Student: Which surface of the target, oligoribonuclease from Cutibacterium acnes, does this minibinder cover?

The target sequence is: MLVWIDCEMTGLDLAHDGLIEVAALVTDGQLNVQGEGVDVIIKPEPQWLDHMNDFVRNMHTTSGLLAELDKGLTMAQAQDQVLDYIRTYVPQAGKAPLAGNTIGTDRSFLAKDMPKLESYVHYRNVDVSSIKELARRWYPRAFGHSPEKQGNHRALADIQESIEELMYWREVLMVPSPGPETTRCDEIAAKYQGFLTGAGRD

The starting binder is: GDEEQRAYQETLQELQWFRHKNDKHESPSTLKDERDLDRALDILLTGGPAAVPEVMRILREVQARMQARQQQQ

Computed backbone of the complex, before any changes:
């Protein structure tokens, strides 16, 4: 299972900004979506609104998120609703990796604002943007033809687009499952063992 | 001065916000925005506080394109 999360924040300053929207979708290892997901809006602390710069405020105005904030949940209520969805499909804590696009930033804000949720997922990330960076460098044609995104800046729709993006990368960049035979894997492993370190090349 | 250094740091934070949002939503139609944001970062890091007005012009252009795409969708 993979736990897909996308967050919207009042900005990127961990000390002065915070979470205002969190969405989650669970998939299996083949990217089949489990359930309908969850999307919660959090009423911001007043100081987060005061810190928000004009560019960020304009983006949340355009997406419609800013208008929804006064009806948002408390942080604790929002965290519990997201966890209730996740636990339905991921009953063991610490087992499912956190997935998303540029997910490290989201994880930092989850660690600050929703530590129960952050610690419920495995410490490993599945970051679609890492695959995209390799595609840009090694597969420029496939990179230039990736699926168009709406770019809603709303968390649940953005998760769905990230999953679709990973489906594209899997098909154009990765060998089909189950991959090469054992002897071919052993050949390739032998080629690279010690390739840079020099170990076993004396 | 302090005002120039403060404006520089604020501009860098705003630029990183745009780069973060662009990275999350990158697709073929947003590649110009990515190139402009990369160029803006280079201009800001090499030019320091004196580069702030040019970088701000670039950020406003990127913002306008982002808004136009959202309105077409």
């Amino acid at each position: 299972m993979l736990v897909w999360i996308d967050c919207e924040m009042t900005g990127l300053d961990l000390a002065h900004d915070g979470l205002i929207e969190v969405a989650a979708l669970v998939t299996d290892g083949q990217l089949n979506v489990q359930g309908e997901g969850v999307d919660v809006i959090i009423k911001p602390e007043p100081q987060w609104l005061d810190h928000m710069n004009d560019f960020v405020r304009n983006m949340h105005t355009t997406s419609g998120l800013l208008a929804e904030l006064d009806k948002g949940l408390t942080m604790a209520q929002a965290q519990d609703q997201v966890l209730d969805y996740i636990r339905t499909y991921v009953p063991q804590a610490g087992k499912a990796p956190l997935a998303g696009n540029t997910i490290g930033t989201d994880r930092s804000f989850l660690a600050k604002d929703m530590p129960k949720l952050e610690s419920y997922v495995h410490y490993r990330n599945v970051d679609v943007s890492s695959i995209k960076e390799l595609a840009r460098r090694w597969y420029p044609r496939a990179f230039g033809h990736s699926p168009e995104k709406q770019g809603n800046h709303r968390a649940l729709a953005d998760i769905q687009e990230s999953i679709e993006e990973l489906m594209y990368w899997r098909e154009v960049l990765m060998v089909p499952s189950p991959g090469p035979e054992t002897t071919r894997c052993d050949e390739i492993a032998a080629k690279y063992q010690g390739f840079l370190t020099g170990a076993g090349r004396d | 001065g302090d005002e120039e250094q403060r404006a520089y740091q604020e501009t860098l934070q705003e630029l990183q916000w745009f780069r973060h949002k662009n990275d999350k939503h990158e697709s073929p139609s947003t590649l110009k925005d990515e190139r402009d944001l990369d160029r803006a970062l280079d201009i800001l890091l090499t030019g320091g506080p004196a580069a702030v007005p040019e970088v701000m012009r670039i950020l406003r252009e990127v913002q306008a394109r982002m808004q136009a795409r959202q309105q077409q969708q």

Tutor: The binder's first helix lies across the target's Leu12, Val56 and Met59 and reaches its acidic Asp6, Glu8 and Asp106. The following loop and second helix meet target Lys132, Arg136 and the stretch from Phe143 to Lys149, while the third helix runs past target Phe55, Asn58 and Thr62. All structures and outcomes here are computed predictions, plausible but unconfirmed by measurement.

Student: How does p.Gln70Leu fare against the target compared with the starting design?

Tutor: It is predicted to fare about equally. Glutamine, near the end of the binder's third helix, rests against target Thr62. Leucine only grazes that residue and the target loop from Gln150 to Asn152. The starting design remains the running best.

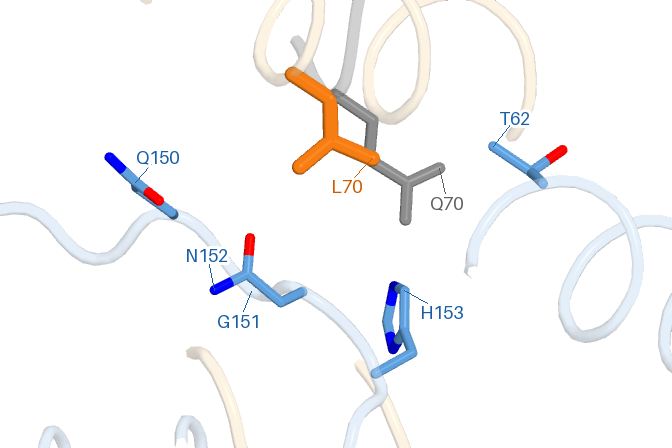
The p.Gln70Leu replacement, with the old side chain gray, the new one orange, and target Thr62 and Gln150 to His153 blue. Each close-up shows one of several predicted models, with close polar atoms joined by dashes; only those that persist from model to model count as bonds in the text.

Student: Is binding preserved, improved or reduced following p.His20Trp?

Tutor: Greatly reduced, by prediction. Histidine in the first helix fits against target Leu12, Thr102 and Thr105. With tryptophan the binder cannot be placed reliably, so its new contacts are unknown. The double ring may simply be too large for the site.

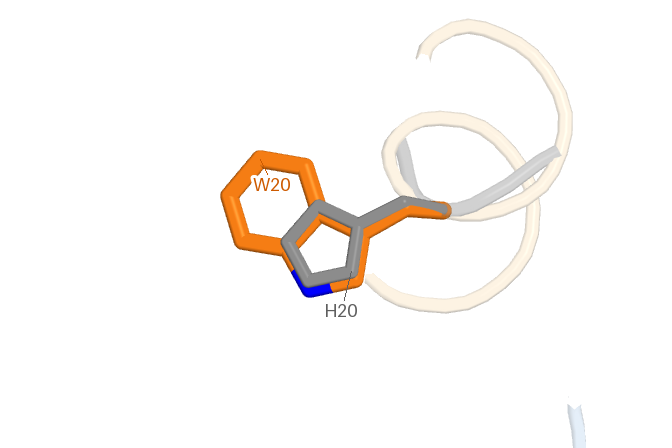
The p.His20Trp replacement, with the earlier binder overlaid on the new pose.

Student: Might p.Lys21Ser be expected to bind more poorly?

Tutor: Yes, poorer binding is expected. This first-helix lysine forms a salt bridge with target Glu8 and lies along Met59 and His153. The serine variant has no dependable pose, but a short, neutral side chain presumably supplies neither the reach nor the charge.

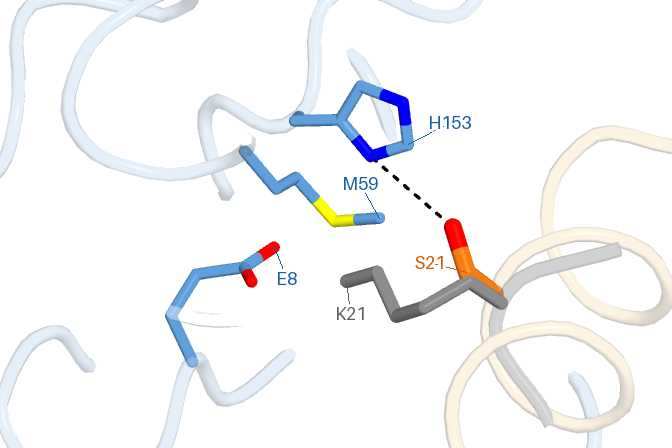
The p.Lys21Ser replacement beside target Glu8, Met59 and His153.

Student: How does p.Gln70Met compare with the running best?

Tutor: It fares better in the model. Where glutamine meets only target Thr62, methionine also reaches Ser63 and His153. Its long, flexible, nonpolar chain probably settles onto a surface that the shorter, branched leucine only skims. This variant becomes the running best.

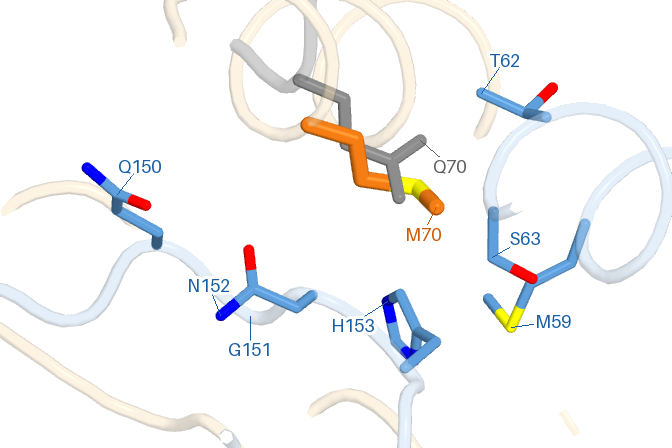
The p.Gln70Met replacement near target Thr62, Ser63 and His153.

Student: Does p.Trp17Phe/p.Lys24Gln preserve, improve or reduce binding?

Tutor: It reduces predicted binding. Both positions are in the first helix. Phenylalanine keeps tryptophan's contacts with target Leu12, Val56 and Met59, exchanging Phe55 for Gly11. Glutamine keeps lysine's hydrogen bonds with target Asn101 and Lys149, but trades salt bridges to Asp6 and Asp106 for a hydrogen bond to Asp106. The smaller ring, the lost charge or both could be responsible.

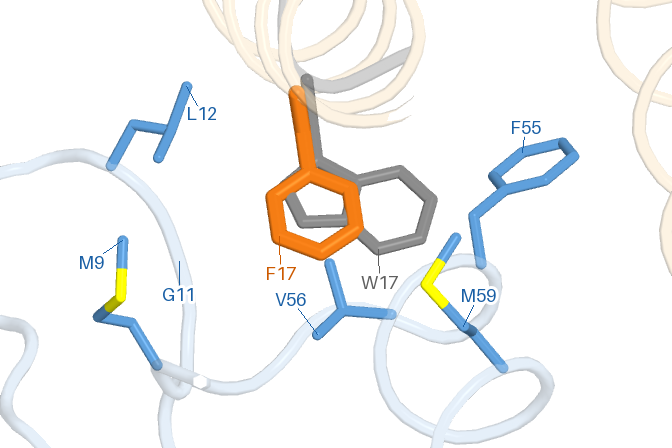
The p.Trp17Phe replacement among target Gly11, Leu12, Phe55, Val56 and Met59.

Student: Would p.Trp17Tyr alone be expected to bind more poorly?

Tutor: Yes, weaker binding is predicted. Tyrosine touches the same target residues as phenylalanine, again with Gly11 in place of Phe55. Binder Gln63 and Gln67 also lose their hydrogen bonds to target Asn58. Tryptophan's broader ring probably covers this nonpolar patch more fully.

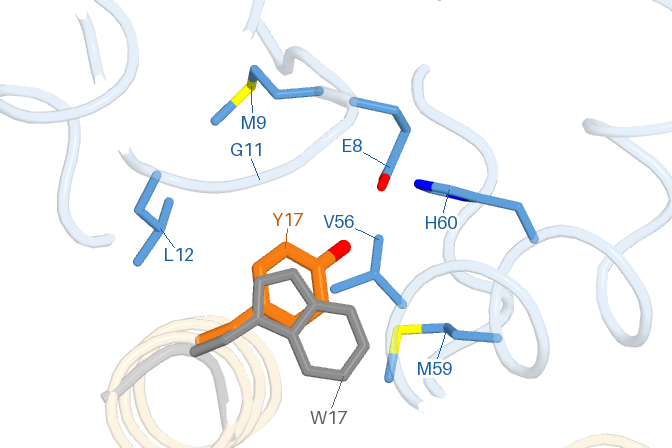
The p.Trp17Tyr replacement among target Gly11, Leu12, Val56 and Met59.

Student: Could you describe briefly how p.Lys21Asn fares?

Tutor: It is predicted to fare worse. Asparagine hydrogen-bonds to target His153 but gives up lysine's salt bridge to Glu8 and its packing against Met59 and His153. Binder Asp23 gains a salt bridge to target Lys132, apparently too little to compensate.

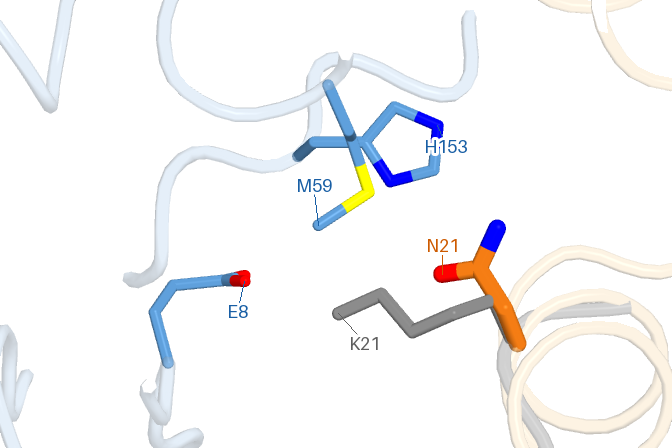
The p.Lys21Asn replacement beside target Glu8, Met59 and His153.

Student: Is binding preserved, improved or reduced after p.Ser27Asp?

Tutor: Reduced, in the model. Serine, in the loop after the binder's first helix, hydrogen-bonds to target Glu148 and the backbone of Lys149. Aspartate keeps the backbone bond but loses the other, and its negative charge probably sits badly beside the glutamate. Binder Glu26 also loses its salt bridge to target Lys132.

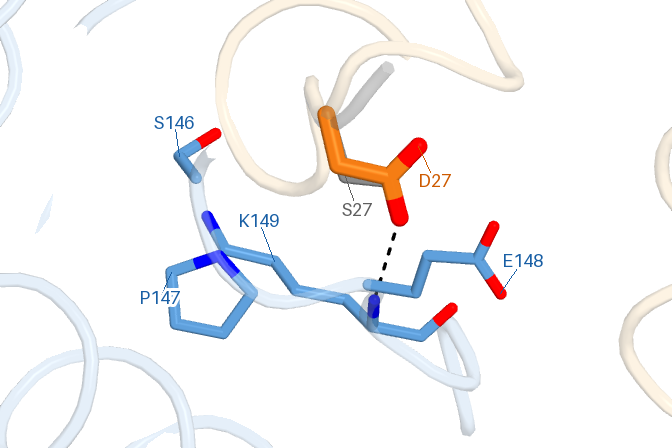
The p.Ser27Asp replacement alongside target Ser146 to Lys149.

Student: Might p.Asp23Ala bind the target more poorly?

Tutor: Yes, that is the prediction. Aspartate, late in the first helix, hydrogen-bonds to target Thr102 and, through backbone, to Lys132. Alanine hardly meets either. Losing those bonds seems to outweigh any relief from removing a negative charge near target Glu133.

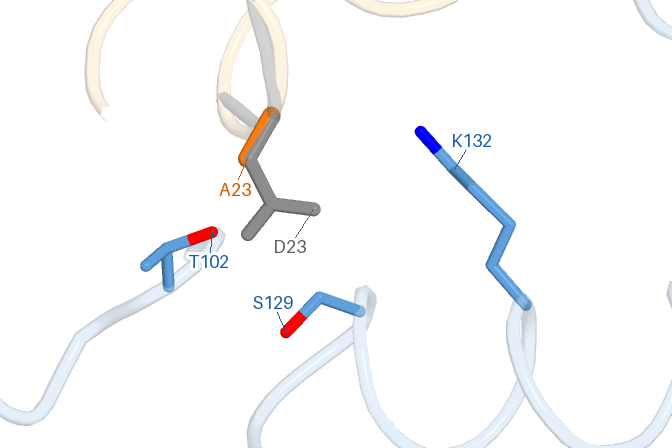
The p.Asp23Ala replacement near target Thr102, Ser129 and Lys132.

Student: How does p.Lys21His fare beside the running best?

Tutor: Far worse, as computed. Histidine retains the packing against target Met59 and His153 and adds a hydrogen bond to the latter, but the Glu8 salt bridge is gone. Serine, asparagine and the mostly neutral histidine together suggest that lysine's charge and reach matter. The contacts do not clearly explain why histidine does worst.

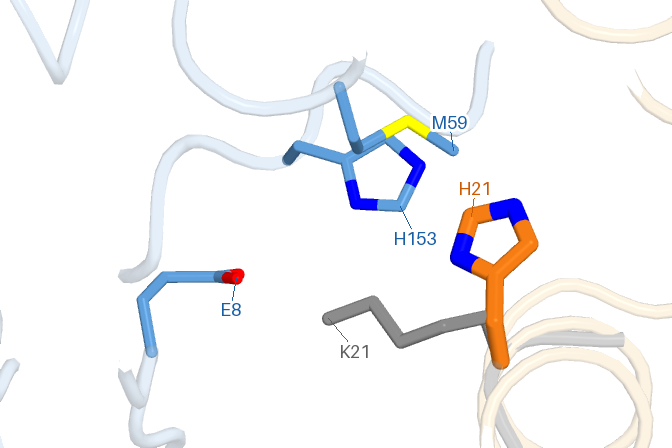
The p.Lys21His replacement beside target Glu8, Met59 and His153.

Student: Does p.His25Asn leave binding preserved, improved or reduced?

Tutor: Reduced, according to the prediction. Histidine, at the end of the first helix, nestles against target Gly151, His153 and Asp158. Asparagine preserves the hydrogen bond to target His153 but packs only against Gly151, suggesting that the ring's surface matters.

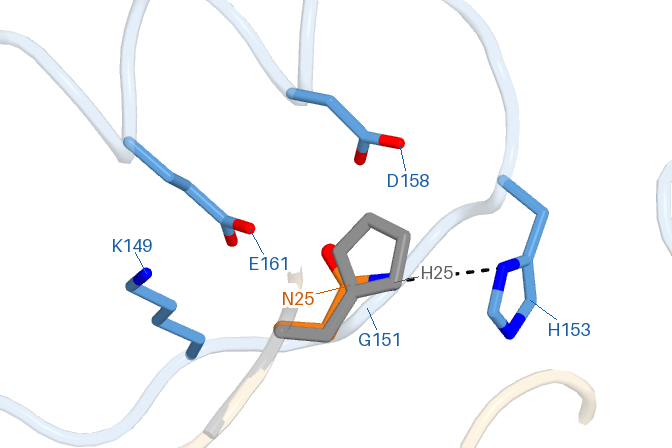
The p.His25Asn replacement near target Gly151, His153 and Asp158.

Student: Should we expect poorer binding from p.His25Lys?

Tutor: Yes, much poorer binding is expected. No trustworthy pose emerges, so there are no new contacts to compare. Although target Asp158 is nearby, a flexible, positive chain seems a poor substitute for histidine's compact ring.

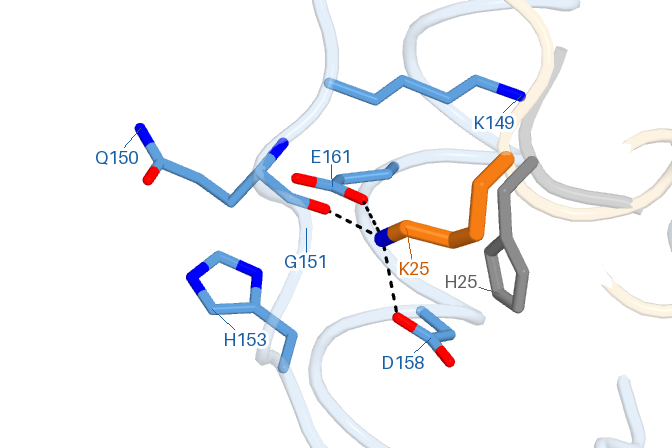
The p.His25Lys replacement near target Gly151, His153, Asp158 and Glu161.

Student: How does p.Asp23Ala/p.Gln67Met fare?

Tutor: About equally, in the model. Alanine again loses aspartate's hydrogen bonds. In the third helix, methionine exchanges glutamine's hydrogen bond to target Asn58 for packing against Asn58 and Thr62. Since the alanine alone does worse, methionine plausibly offsets its cost, but neither replacement is carried forward.

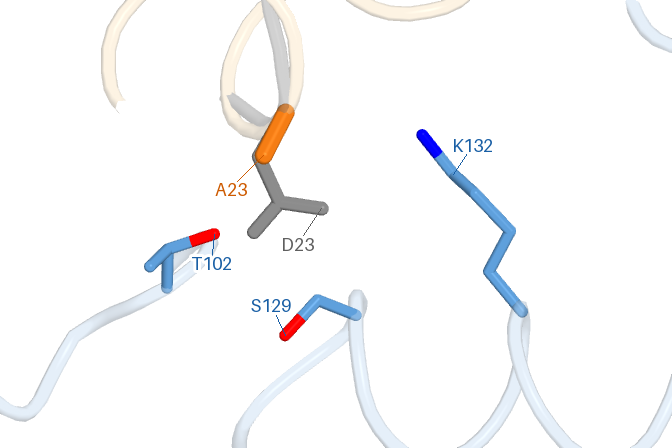
The p.Asp23Ala replacement in this pair, with target Thr102, Ser129 and Lys132.

Student: Is binding preserved, improved or reduced with p.Arg60Ser?

Tutor: Predicted binding is preserved. This third-helix arginine leans on target Phe55, which serine only brushes, so that contact appears dispensable. The running best still carries just p.Gln70Met.

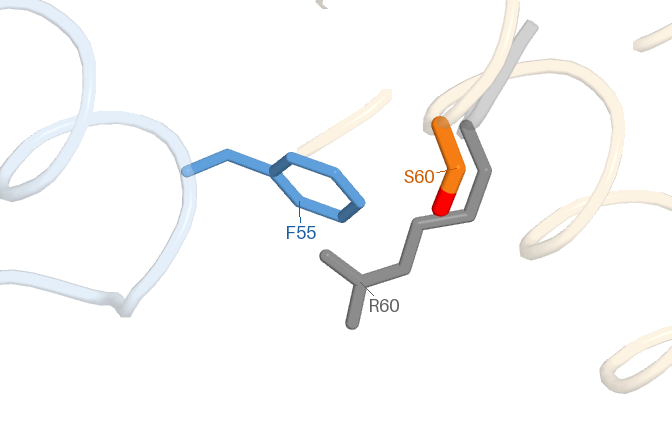
The p.Arg60Ser replacement beside target Phe55.

Student: Might p.Pro28Arg/p.Arg60Met bind more poorly?

Tutor: Yes, far weaker binding is predicted. Proline, at the start of the second helix, fits against target Gly144, His145, Ser146 and Glu148, whereas arginine there only hydrogen-bonds to the Ser146 backbone. Binder Met60 makes no lasting contact, and binder Trp17 and Phe18 also lose target Phe55. Because position 60 tolerates serine, losing proline is the likelier cause, though the pair does not isolate it.

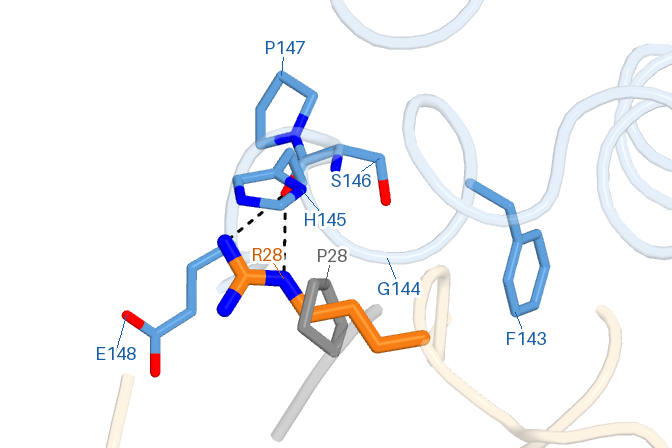
The p.Pro28Arg replacement alongside target Phe143 to Glu148.

Student: How does p.Glu14Gly fare?

Tutor: It is predicted to fare better. Glutamate in the first helix rests against target Asn53 and Phe55, which glycine scarcely reaches. Binder Glu10 gains a backbone hydrogen bond with target Asn53, and binder Trp17 trades target Phe55 for Gly11 and His60. Glycine usually destabilizes a helix, but removing the side chain may let this one seat more comfortably. The replacement joins p.Gln70Met in the running best.

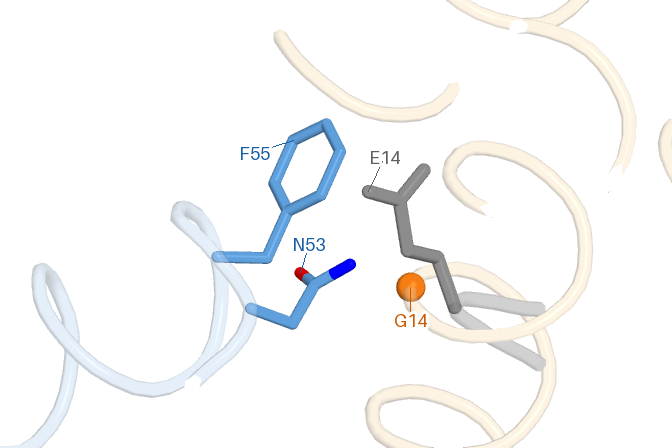
The p.Glu14Gly replacement beside target Asn53 and Phe55.

Student: Does p.Glu10Gln preserve, improve or reduce binding?

Tutor: It preserves modelled binding. Glutamine keeps this first-helix position's backbone hydrogen bond with target Asn53 and adds a side-chain bond, while binder Gln67 loses its bond to target Asn58. The changes may cancel, and the running best keeps glutamate.

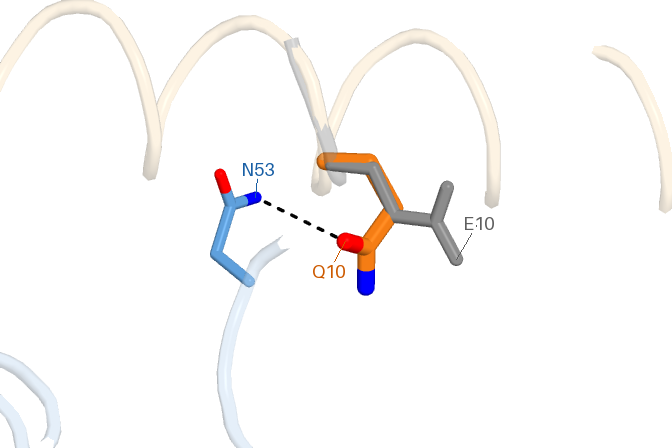
The p.Glu10Gln replacement beside target Asn53.

Student: Might p.Phe18Leu/p.His20Phe be expected to bind more poorly?

Tutor: No; it is predicted to bind better. In the first helix, Leu18 keeps phenylalanine's contact with target Phe55 but loses Met59. Binder Phe20 retains histidine's contacts with target Leu12 and Thr105 and adds Met9 and Thr102. A nonpolar single ring may fill a site too tight for tryptophan, though neither replacement can be credited alone. Both enter the running best.

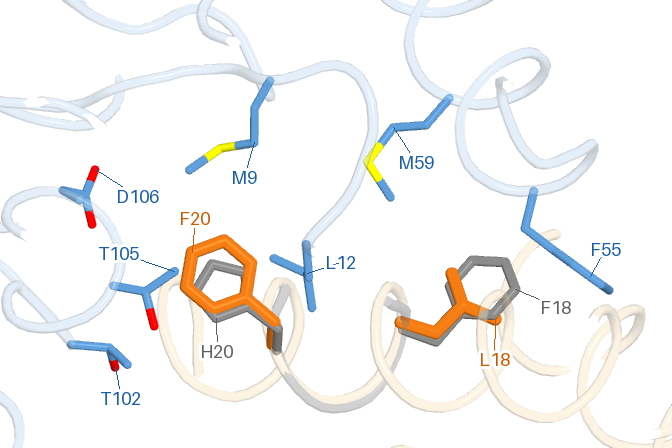
The p.Phe18Leu/p.His20Phe replacements with target Met9, Leu12, Phe55, Met59, Thr102 and Thr105.

Student: Which design ranks highest overall?

Tutor: The one carrying p.Glu14Gly/p.Phe18Leu/p.His20Phe/p.Gln70Met. It is predicted to bind far better than the start, and its interface is modelled with confidence.

Its sequence is: GDEEQRAYQETLQGLQWLRFKNDKHESPSTLKDERDLDRALDILLTGGPAAVPEVMRILREVQARMQARMQQQ

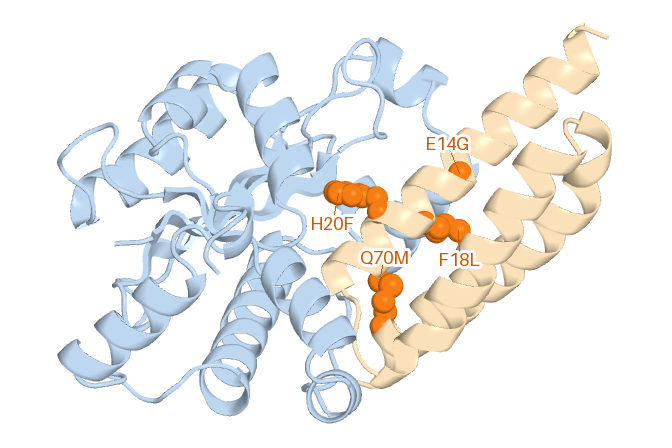
The whole final complex, with the target pale blue, the binder pale orange and side chains that differ from the start as orange spheres.

Student: What does this target want from a binder?

Tutor: The predictions favor a first helix that combines nonpolar bulk with well-placed positive charge. Binder Trp17 covers the target patch around Leu12, Val56 and Met59, with Leu18 and Phe20 favored as a pair and glycine preferred to glutamate at 14. Binder Lys21 pairs with target Glu8, and binder Lys24 with target Asp6 and Asp106, although the evidence for Lys24 comes from a double replacement.

Further along the binder, they favor hydrogen bonding from Asp23 and Ser27, histidine's ring at 25, probably proline at 28, and a flexible methionine at 70 against target Thr62, Ser63 and His153. Binder positions 10 and 60 allow some latitude. The predictions argue against smaller rings at 17, tryptophan at 20, short or neutral residues at 21, asparagine or lysine at 25, and a negative charge at 27 facing target Glu148.